How does a small helical protein grip a surface that is part grease, part charge and part bare backbone? That is the problem posed by this site on a thioredoxin domain-containing protein from Mortierellaceae. Nonpolar side chains there offer something to cover, but any polar group covered with them gives up water and needs a new partner.

The target sequence, which may be one domain of the protein: MVRDIKSLTEFQTLIASGRKIVVHFQKSLAEPCLRFVPKFEAFSQDHEGIEFVAVDIELLPEVARGAGIEAIPTVMAYDGKRVVHWHVGGGVDDLQYLIERFD

The starting design, a 78-residue minibinder: RQKFSFEDKGAFARGLQHFLKDPDSFLKIVKKEVKIKDLDRLEKLVKRLKEIVAKLKGSGDSSKLNRALNDAVIDYIN

This is the structural model for those sequences.
């Protein structure tokens, strides 16, 4: 399941939790994101040890700016405060590569 | 070795998205947004990024190139 992040505080708490986090930075009506959302959701169902979340960059611009987001879709992976990997674009092969960068 | 904040790491991610068009833009963004303590180390990162581009640019596999660039920057900031 993909959790929608609703606030900066929620995002900061999640990143600080020490959990494995994969973030889809998206804009919900943008066509590349619309095509990627079902792929991201399907991926989340296959990786139960990882928290998959979505951030709408228009609703949470401060989160997007802090993470360095300039294009959508973009995926960032965190393991505690450590950045694990990122990629720009909605490719499933790149998402698989990103997941494999976790310890 | 310097520890980077969340926003610092974001600046590196932002800068890298400009690297292929203009390597100088990467440096400008990073130096503007992050207080770099070890400029020699940063310059070595830039050299490594250029070497990755030189090696992989002709492969036709943009995903492999981007993954290698991302991994190099991530290694630097962690």
């Amino acid at each position: 399941m993909v959790r929608d992040i609703k606030s900066l505080t929620e995002f900061q708490t999640l990143i600080a939790s020490g959990r494995k986090i994969v973030v889809h930075f998206q804009k919900s009506l943008a066509e590349p994101c619309l095509r990627f959302v079902p792929k991201f959701e399907a991926f989340s169902q296959d990786h139960e040890g990882i928290e998959f979340v979505a951030v709408d960059i228009e609703l949470l611009p401060e989160v997007a700016r802090g993470a360095g987001i300039e294009a959508i879709p973009t995926v960032m992976a965190y393991d505690g405060k450590r950045v694990v990997h990122w990629h720009v674009g909605g490719g499933v092969d790149d998402l698989q590569y990103l997941i494999e960068r976790f310890d | 070795r310097q520890k980077f904040s969340f926003e610092d790491k974001g600046a590196f991610a932002r800068g890298l998205q400009h690297f292929l068009k203009d390597p100088d833009s990467f440096l400008k963004i990073v130096k503007k947004e992050v207080k770099i303590k070890d400029l020699d180390r940063l310059e070595k990162l830039v050299k490594r990024l250029k070497e990755i581009v030189a090696k992989l640019k002709g492969s036709g596999d943009s995903s492999k190139l981007n993954r290698a660039l991302n991994d190099a920057v991530i290694d630097y900031i962690n």

All structures and binding effects here are model predictions, and experiments might show something different.

The binder meets the target mainly through its first and fourth helices. Every mutation is in the binder, and each mutant is compared with the template, the best design so far.

## Phe6Val/Ile77Arg

The binder's Phe6 lies against the target's Phe11, Gly66, Ala67 and Tyr78, while Ile77 grazes target Val83 and Trp86. What does Phe6Val/Ile77Arg do?

It is predicted to be severely damaging. The model cannot place the binder with confidence, so there are no new contacts to read. A shrunken side chain at 6 or a charge beside nonpolar surface could be responsible.

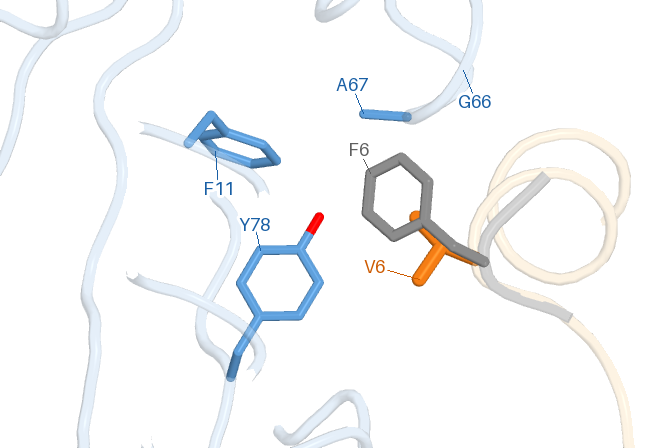
Phe6Val laid onto the template's pose, with the old side chain gray, the new one orange, and target Phe11, Gly66, Ala67 and Tyr78 blue. Dashes in these pictures mark polar contacts in a single prediction; some don't hold up in repeat predictions, and the text doesn't count them.

## Gly10Lys/Arg14Gln

Gly10 sits just off the target's Gly66, Ala67 and Gly68. Arg14 forms a salt bridge with target Glu70 and a hydrogen bond to the backbone of target Arg65. How does Gly10Lys/Arg14Gln fare?

It ranks far worse, and no reliable binding geometry emerges. Lysine may not fit where glycine faced the target, and neutral glutamine cannot form a salt bridge.

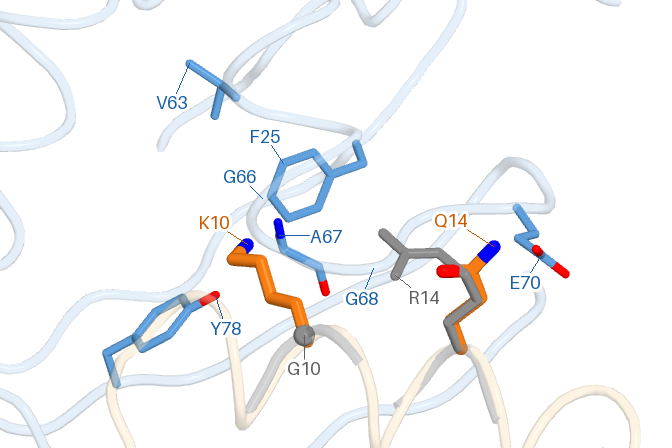
Gly10Lys/Arg14Gln laid onto the template's pose, near target Gly66, Ala67, Gly68 and Glu70.

## Phe6Tyr/Lys9Leu

Lys9 hydrogen-bonds to the backbone of the target's Lys81 and leans on its Val83. With Phe6 in its patch around target Phe11, what should we expect from Phe6Tyr/Lys9Leu?

The mutant is much less likely to bind, by the model. Tyr6 keeps the ring's contacts and adds hydrogen bonds to the backbone of target Val63 and Ala67. Leu9 still touches Val83 but cannot bond to Lys81, a loss that may outweigh the gain.

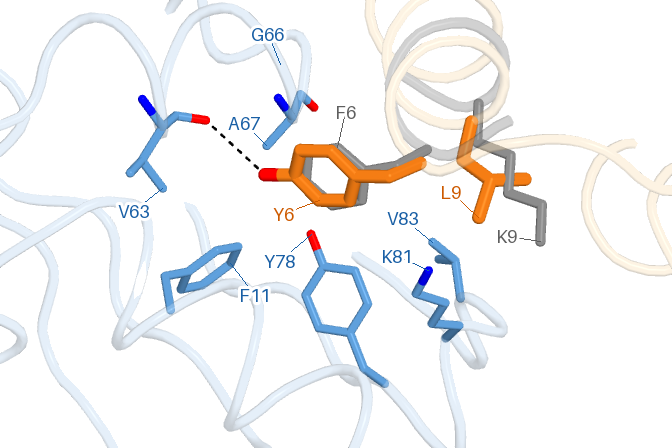
Phe6Tyr/Lys9Leu with target Phe11, Val63, Ala67, Tyr78, Lys81 and Val83.

## Lys9Tyr/Arg14Gln

Lys9 and Arg14 both reach target backbone, at Lys81 and Arg65 respectively. What happens when Lys9Tyr/Arg14Gln replaces these positive side chains with neutral polar ones?

Binding is predicted to be far weaker. Tyr9 rests on the target's Arg82 and Val83, and Gln14 hydrogen-bonds to its Glu70. The backbone bonds and salt bridge are gone, suggesting that polarity alone does not replace the original reach and charge.

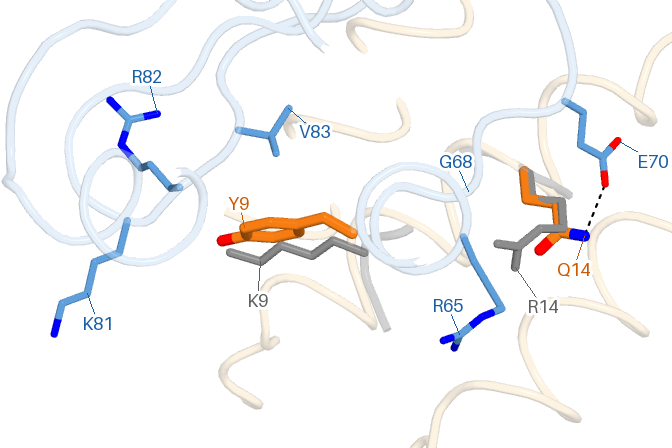
Lys9Tyr/Arg14Gln with target Arg65, Glu70, Lys81, Arg82 and Val83.

## Gly10Ser/Asp71Ile

Asp71, on the fourth helix, hydrogen-bonds to the target's His85 and Tyr97, while Gly10 skims the stretch around target Ala67. Where does Gly10Ser/Asp71Ile land?

It ranks far below the template, with the binder's placement uncertain. Isoleucine cannot make aspartate's hydrogen bonds, and even serine may crowd position 10. The pair does not tell us which matters more.

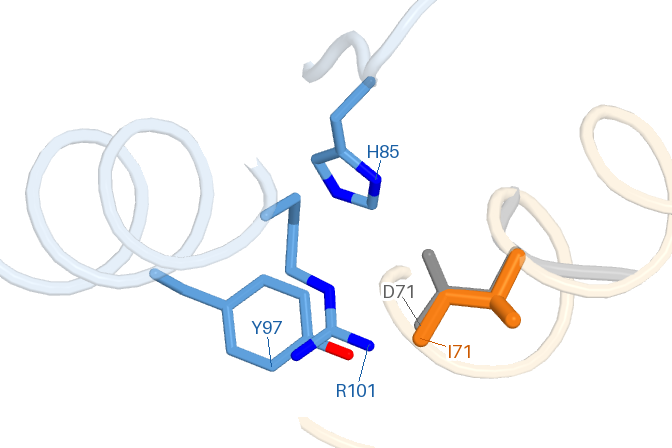
Asp71Ile laid onto the template's pose, beside target His85, Tyr97 and Arg101.

## Ala13Val/Asn66Gln

Ala13 touches the target's Trp86, and Asn66 has no lasting contact with the target. What comes of slightly enlarging both, in Ala13Val/Asn66Gln?

This is predicted to be advantageous, and the mutant becomes the template. Val13 contacts target Gly68 and Met76 as well as Trp86. Gln66 hydrogen-bonds to target His87 and the Val88 backbone, though a few contacts elsewhere lapse. Valine plausibly fills spare room while glutamine's extra methylene brings its amide within reach, and either could account for the gain.

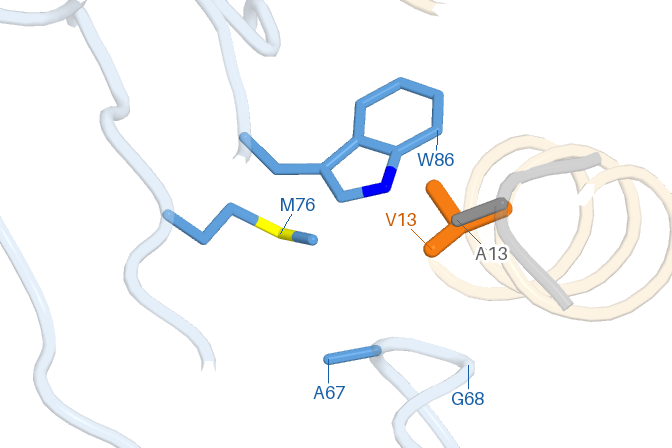
Ala13Val with target Ala67, Gly68, Met76 and Trp86.

## Phe6Arg/Asp71Lys

Phe6 still lies against the target's Phe11 and Tyr78, and Asp71 still bonds to its His85 and Tyr97. What follows if Phe6Arg/Asp71Lys makes both positive?

The pair is predicted to be tolerated, ranking about level with the template, which stays. Arg6 only brushes the target, and Lys71 finds no steady partner. The contacts do not explain this tolerance, but neither old side chain appears indispensable in this template.

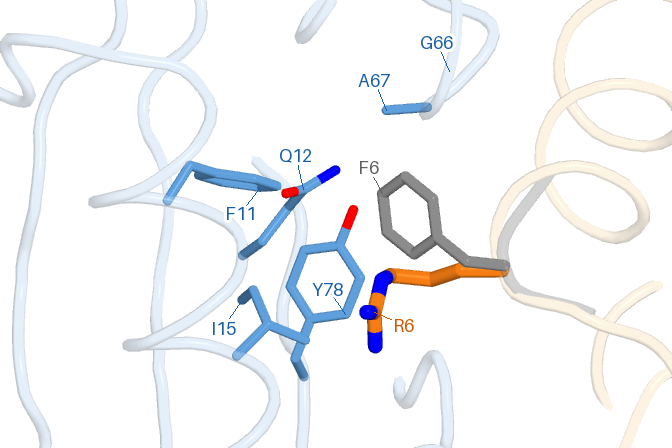
Phe6Arg with target Phe11, Gln12, Ile15, Gly66 and Tyr78.

## Phe6Gln/Leu16Ala

Leu16 now rests on the target's Trp86, and Phe6 covers the patch at target Ala67 and Tyr78. What is the effect of exchanging both large hydrophobic residues in Phe6Gln/Leu16Ala?

The mutant is predicted to bind more tightly and takes over as the template. Gln6 leaves the patch and hydrogen-bonds to the backbone of target Lys81. Ala16 still touches Trp86, and the binder's Gln17 regains contact with target Val88. The new bond may be responsible, or less bulk at 16 may let the helix settle.

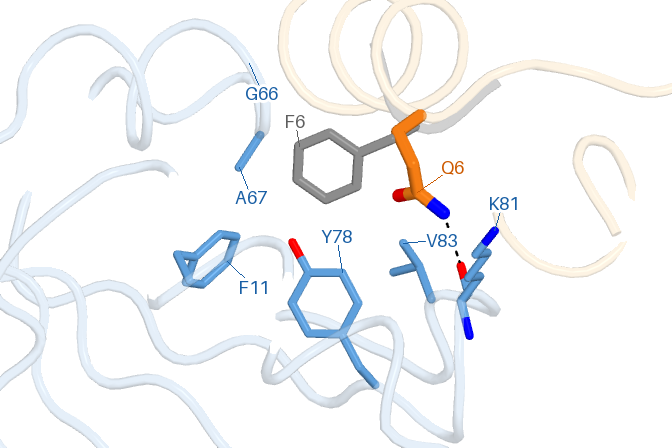
Phe6Gln with target Phe11, Ala67, Tyr78, Lys81 and Val83.

## Arg14Ala/Val73Ala

Arg14 links the target's Arg65 backbone and Glu70, while Val73 leans on its Trp86. How does the binder respond when Arg14Ala/Val73Ala cuts both to a methyl group?

The trimming is expected to hurt. Ala14 stays against target Gly68 and Glu70, and Ala73 against Trp86. The clearest losses are arginine's salt bridge and backbone bond, making them the likelier cause.

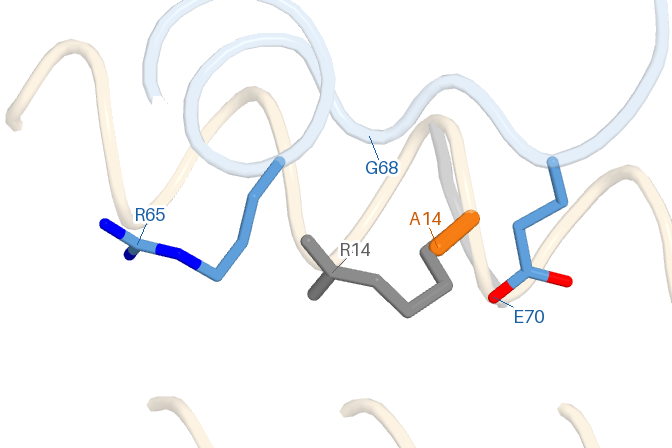
Arg14Ala with target Arg65, Gly68 and Glu70.

## Val13Leu/Val73Thr

Both Val13 and Val73 touch the target's Trp86, and Val13 also meets its Gly68 and Met76. What does Val13Leu/Val73Thr make of this cluster?

The model finds binding much less likely. Leu13 keeps Met76 and Trp86 but loses Gly68, and Thr73 has no persistent target contact. Leucine may be the wrong shape for the space, and threonine puts a hydroxyl where a methyl probably suited the indole ring.

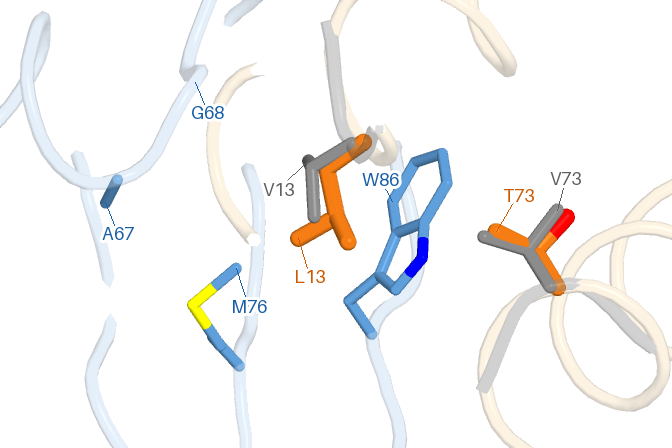
Val13Leu/Val73Thr with target Ala67, Gly68, Met76 and Trp86.

## Ser63Lys/Ile74Ala

Ser63 hydrogen-bonds to the target's Asp94, and Ile74 lies along the target strand from Val83 to Trp86. How does Ser63Lys/Ile74Ala compare?

It ranks worse. Lys63 forms salt bridges with target Asp93 and Asp94, but Ala74 hardly reaches the strand, and the binder's Gln66 loses its bond to target His87. Exposed salt bridges compete with water and may not repay the lost nonpolar contact.

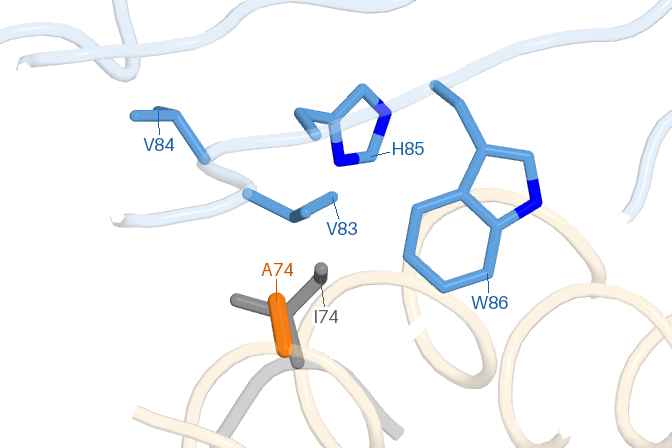
Ile74Ala with target Val83, Val84, His85 and Trp86.

## Ala16Pro/Asp71Glu

Ala16 sits on the target's Trp86, and Asp71 bonds to its His85 and Tyr97. What might Ala16Pro/Asp71Glu do?

Weaker binding is predicted. Pro16 still touches Trp86, and Glu71 keeps Tyr97 but not His85. The binder's Arg14, Gln17 and Arg67 all lose bonds to target backbone. Proline lacks the amide hydrogen a helix uses, so distortion of the first helix may contribute.

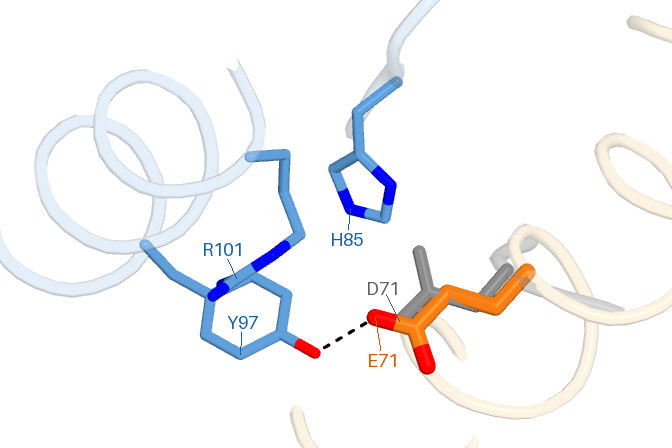
Asp71Glu with target His85, Tyr97 and Arg101.

## Lys9Trp/Asp71Glu

Lys9 holds the backbone of the target's Lys81, and Asp71 spans its His85 and Tyr97. What is the verdict on Lys9Trp/Asp71Glu?

This pair is predicted to be damaging. Trp9 trades the backbone bond for contact with target Val83, Glu71 again misses His85, and the binder's Ile74 loses part of the strand. Since Lys71 was tolerated without any steady contact, the His85 bond alone is an unlikely explanation. Lysine's loss at 9 may matter more.

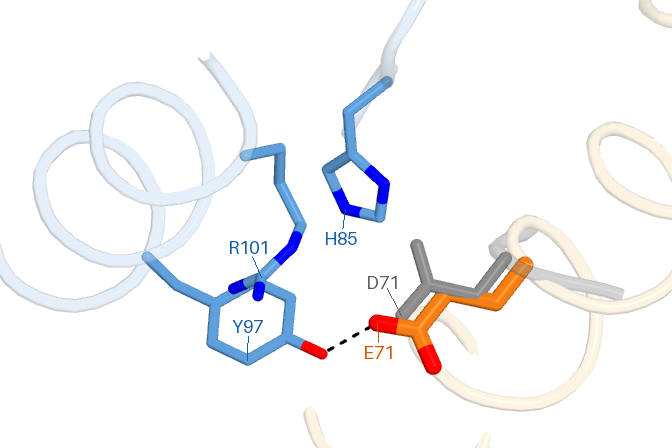
Asp71Glu, from the Lys9Trp/Asp71Glu mutant, with target His85, Tyr97 and Arg101.

## Val13Ile/Gln66Glu

Val13 sits among the target's Gly68, Met76 and Trp86, while Gln66 bonds to its His87 and the Val88 backbone. What do an extra carbon and a negative charge bring in Val13Ile/Gln66Glu?

The mutant is less likely to bind, by the model. Ile13 gains target Val83 but loses Gly68, and Glu66 keeps the Val88 bond but not the one to His87. Isoleucine may be slightly oversized, and glutamate cannot donate a hydrogen bond as glutamine can.

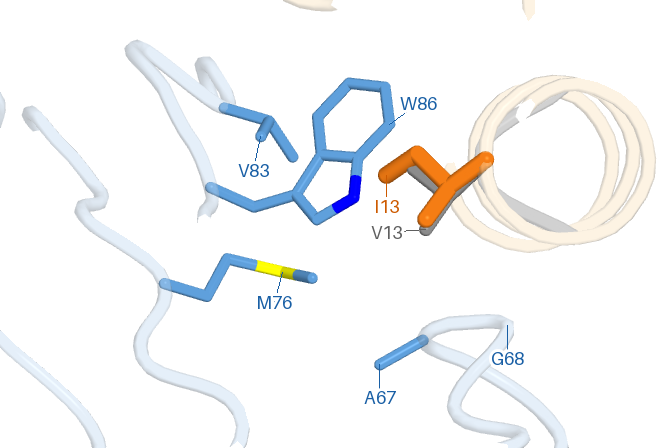
Val13Ile with target Gly68, Met76, Val83 and Trp86.

## Gln6Asp/Val13Lys

Gln6 bonds to the backbone of the target's Lys81, and Val13 nestles against its Met76 and Trp86. How do the opposite charges of Gln6Asp/Val13Lys fare?

They are expected to hurt badly. Asp6 merely grazes target Gly66, and Lys13 keeps Met76 and Trp86 but loses Gly68. The binder's Lys9 and Arg14 lose their backbone bonds, and Arg14 its salt bridge. A long, charged residue in this nonpolar space may unseat the helix, although Asp6 could share the blame.

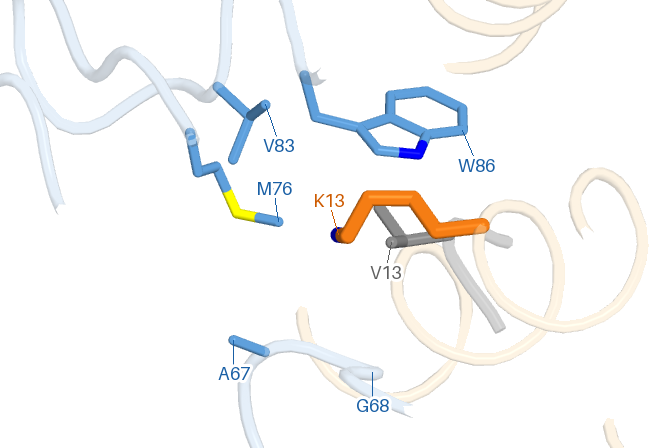
Val13Lys with target Gly68, Met76, Val83 and Trp86.

## Arg14Tyr/Arg67Leu

Arg67 forms a salt bridge with the target's Asp94, bonds to its Asp93 backbone and lies on its Tyr97. Arg14 pairs similarly with target Glu70. What about Arg14Tyr/Arg67Leu?

It ranks much worse. Tyr14 lies against target Gly68 and Glu70, and Leu67 against His87 and Tyr97, but neither makes a polar bond. Surface contact seems a poor substitute for charge pairing at these acidic spots.

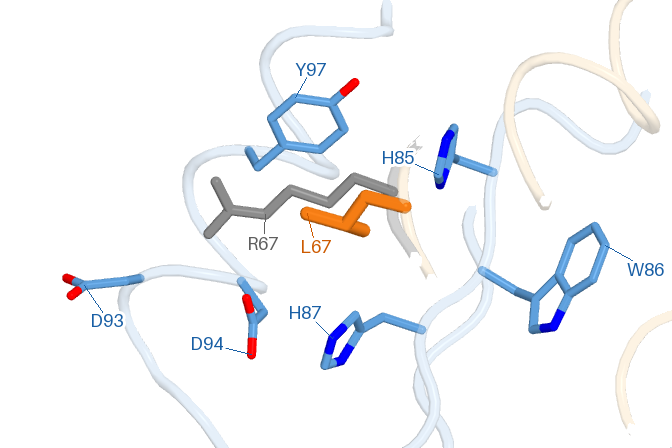
Arg67Leu with target His87, Asp93, Asp94 and Tyr97.

## Arg14Lys/Asn70Trp

The binder's Asn70 hydrogen-bonds to the backbone of target Trp86, and Arg14 engages target Arg65 and Glu70. What happens with Arg14Lys/Asn70Trp, which keeps one charge and adds a ring?

Much weaker binding is predicted. Lys14 makes neither the salt bridge nor the backbone bond, and Trp70 covers target His85 and Trp86 without asparagine's bond. Arginine's broad guanidinium group may matter beyond its charge, and the new ring may leave target backbone unsatisfied.

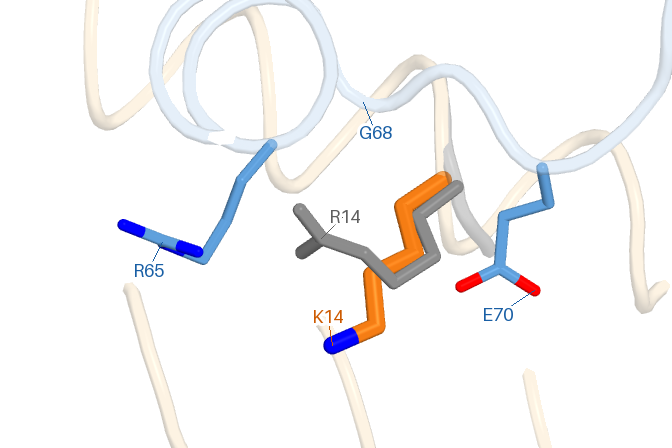
Arg14Lys with target Arg65, Gly68 and Glu70.

## Gly10Asp/Arg67His

Gly10 lies close to the target's Gly66 through Gly68, and Arg67 engages its Asp93, Asp94 and Tyr97. Where does Gly10Asp/Arg67His rank?

It ranks far worse than the template. His67 hydrogen-bonds to Asp94 but makes no salt bridge. Asp10 presses on Gly66, while the binder's Gln6 and Lys9 release target Lys81 and Val13 loses Gly68. This suggests that a side chain at 10 displaces the first helix, on top of the loss at 67.

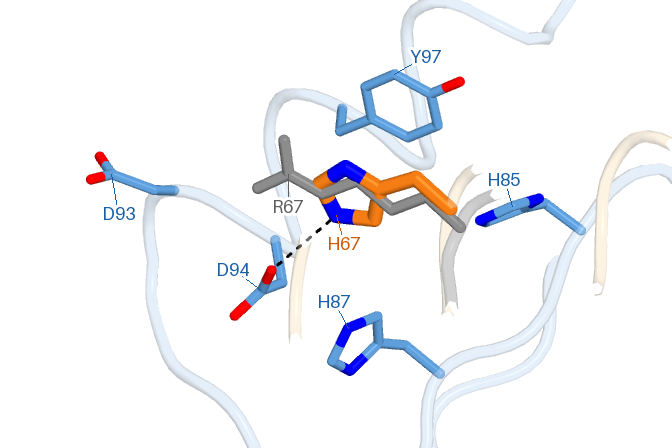
Arg67His with target Asp93, Asp94 and Tyr97.

## Val13Ile/Ala16Ile

Val13 and Ala16, about a helical turn apart, both touch the target's Trp86. What does more hydrophobic bulk do in Val13Ile/Ala16Ile?

The change is predicted to be damaging. Both isoleucines keep their predecessors' contacts, but the binder's Arg14 loses its salt bridge with target Glu70, and Gln17 loses target Val88. The extra volume may hold the helix slightly away from its partners.

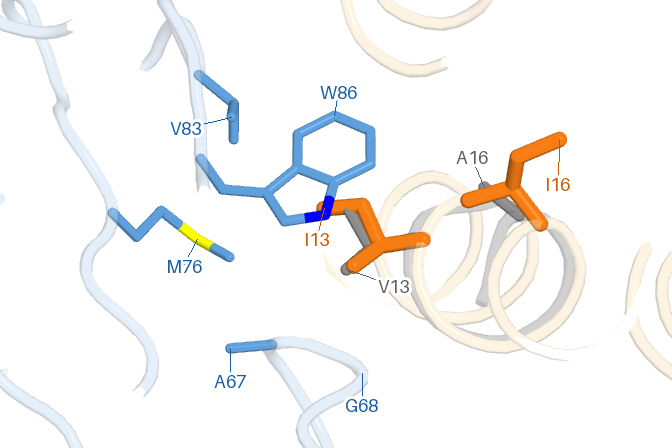
Val13Ile/Ala16Ile with target Gly68, Met76, Val83 and Trp86.

## What the target asks of a binder

The best design carries Phe6Gln/Ala13Val/Leu16Ala/Asn66Gln. It ranks far better than the start, and its predicted interface is confident.

Its sequence: RQKFSQEDKGAFVRGAQHFLKDPDSFLKIVKKEVKIKDLDRLEKLVKRLKEIVAKLKGSGDSSKLQRALNDAVIDYIN

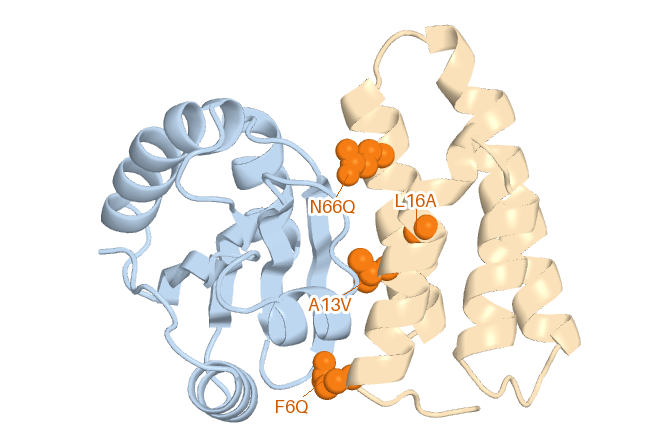
The whole final complex, with the target pale blue, the binder pale orange, and side chains that differ from the start as orange spheres.

So what do the predictions favor? Every mutant changed two residues, so each preference is an inference, firmest where several mutants agree.

Around the target's Trp86, they favor nonpolar side chains of the right size: valine at binder positions 13 and 73, alanine at 16, and isoleucine at 74 along the strand. Glycine at 10 appears to allow a close approach.

At the target's acidic spots, they favor Arg14 for Glu70 and Arg67 for Asp94, each also bonding to backbone. Exposed target backbone is further met by the binder's Gln6 and Lys9 at Lys81, Gln66 at Val88, and Asn70 at Trp86. Positions 6 and 71 seem to have some latitude, since one mutant loses the original contacts at both without a predicted penalty.

The predictions argue against a side chain at 10, anything larger than valine at 13, proline or added bulk at 16, and trimming Ile74. They also disfavor replacing Arg14 or Arg67, or trading the backbone hydrogen bonds at 9 and 70 for more hydrophobic contact.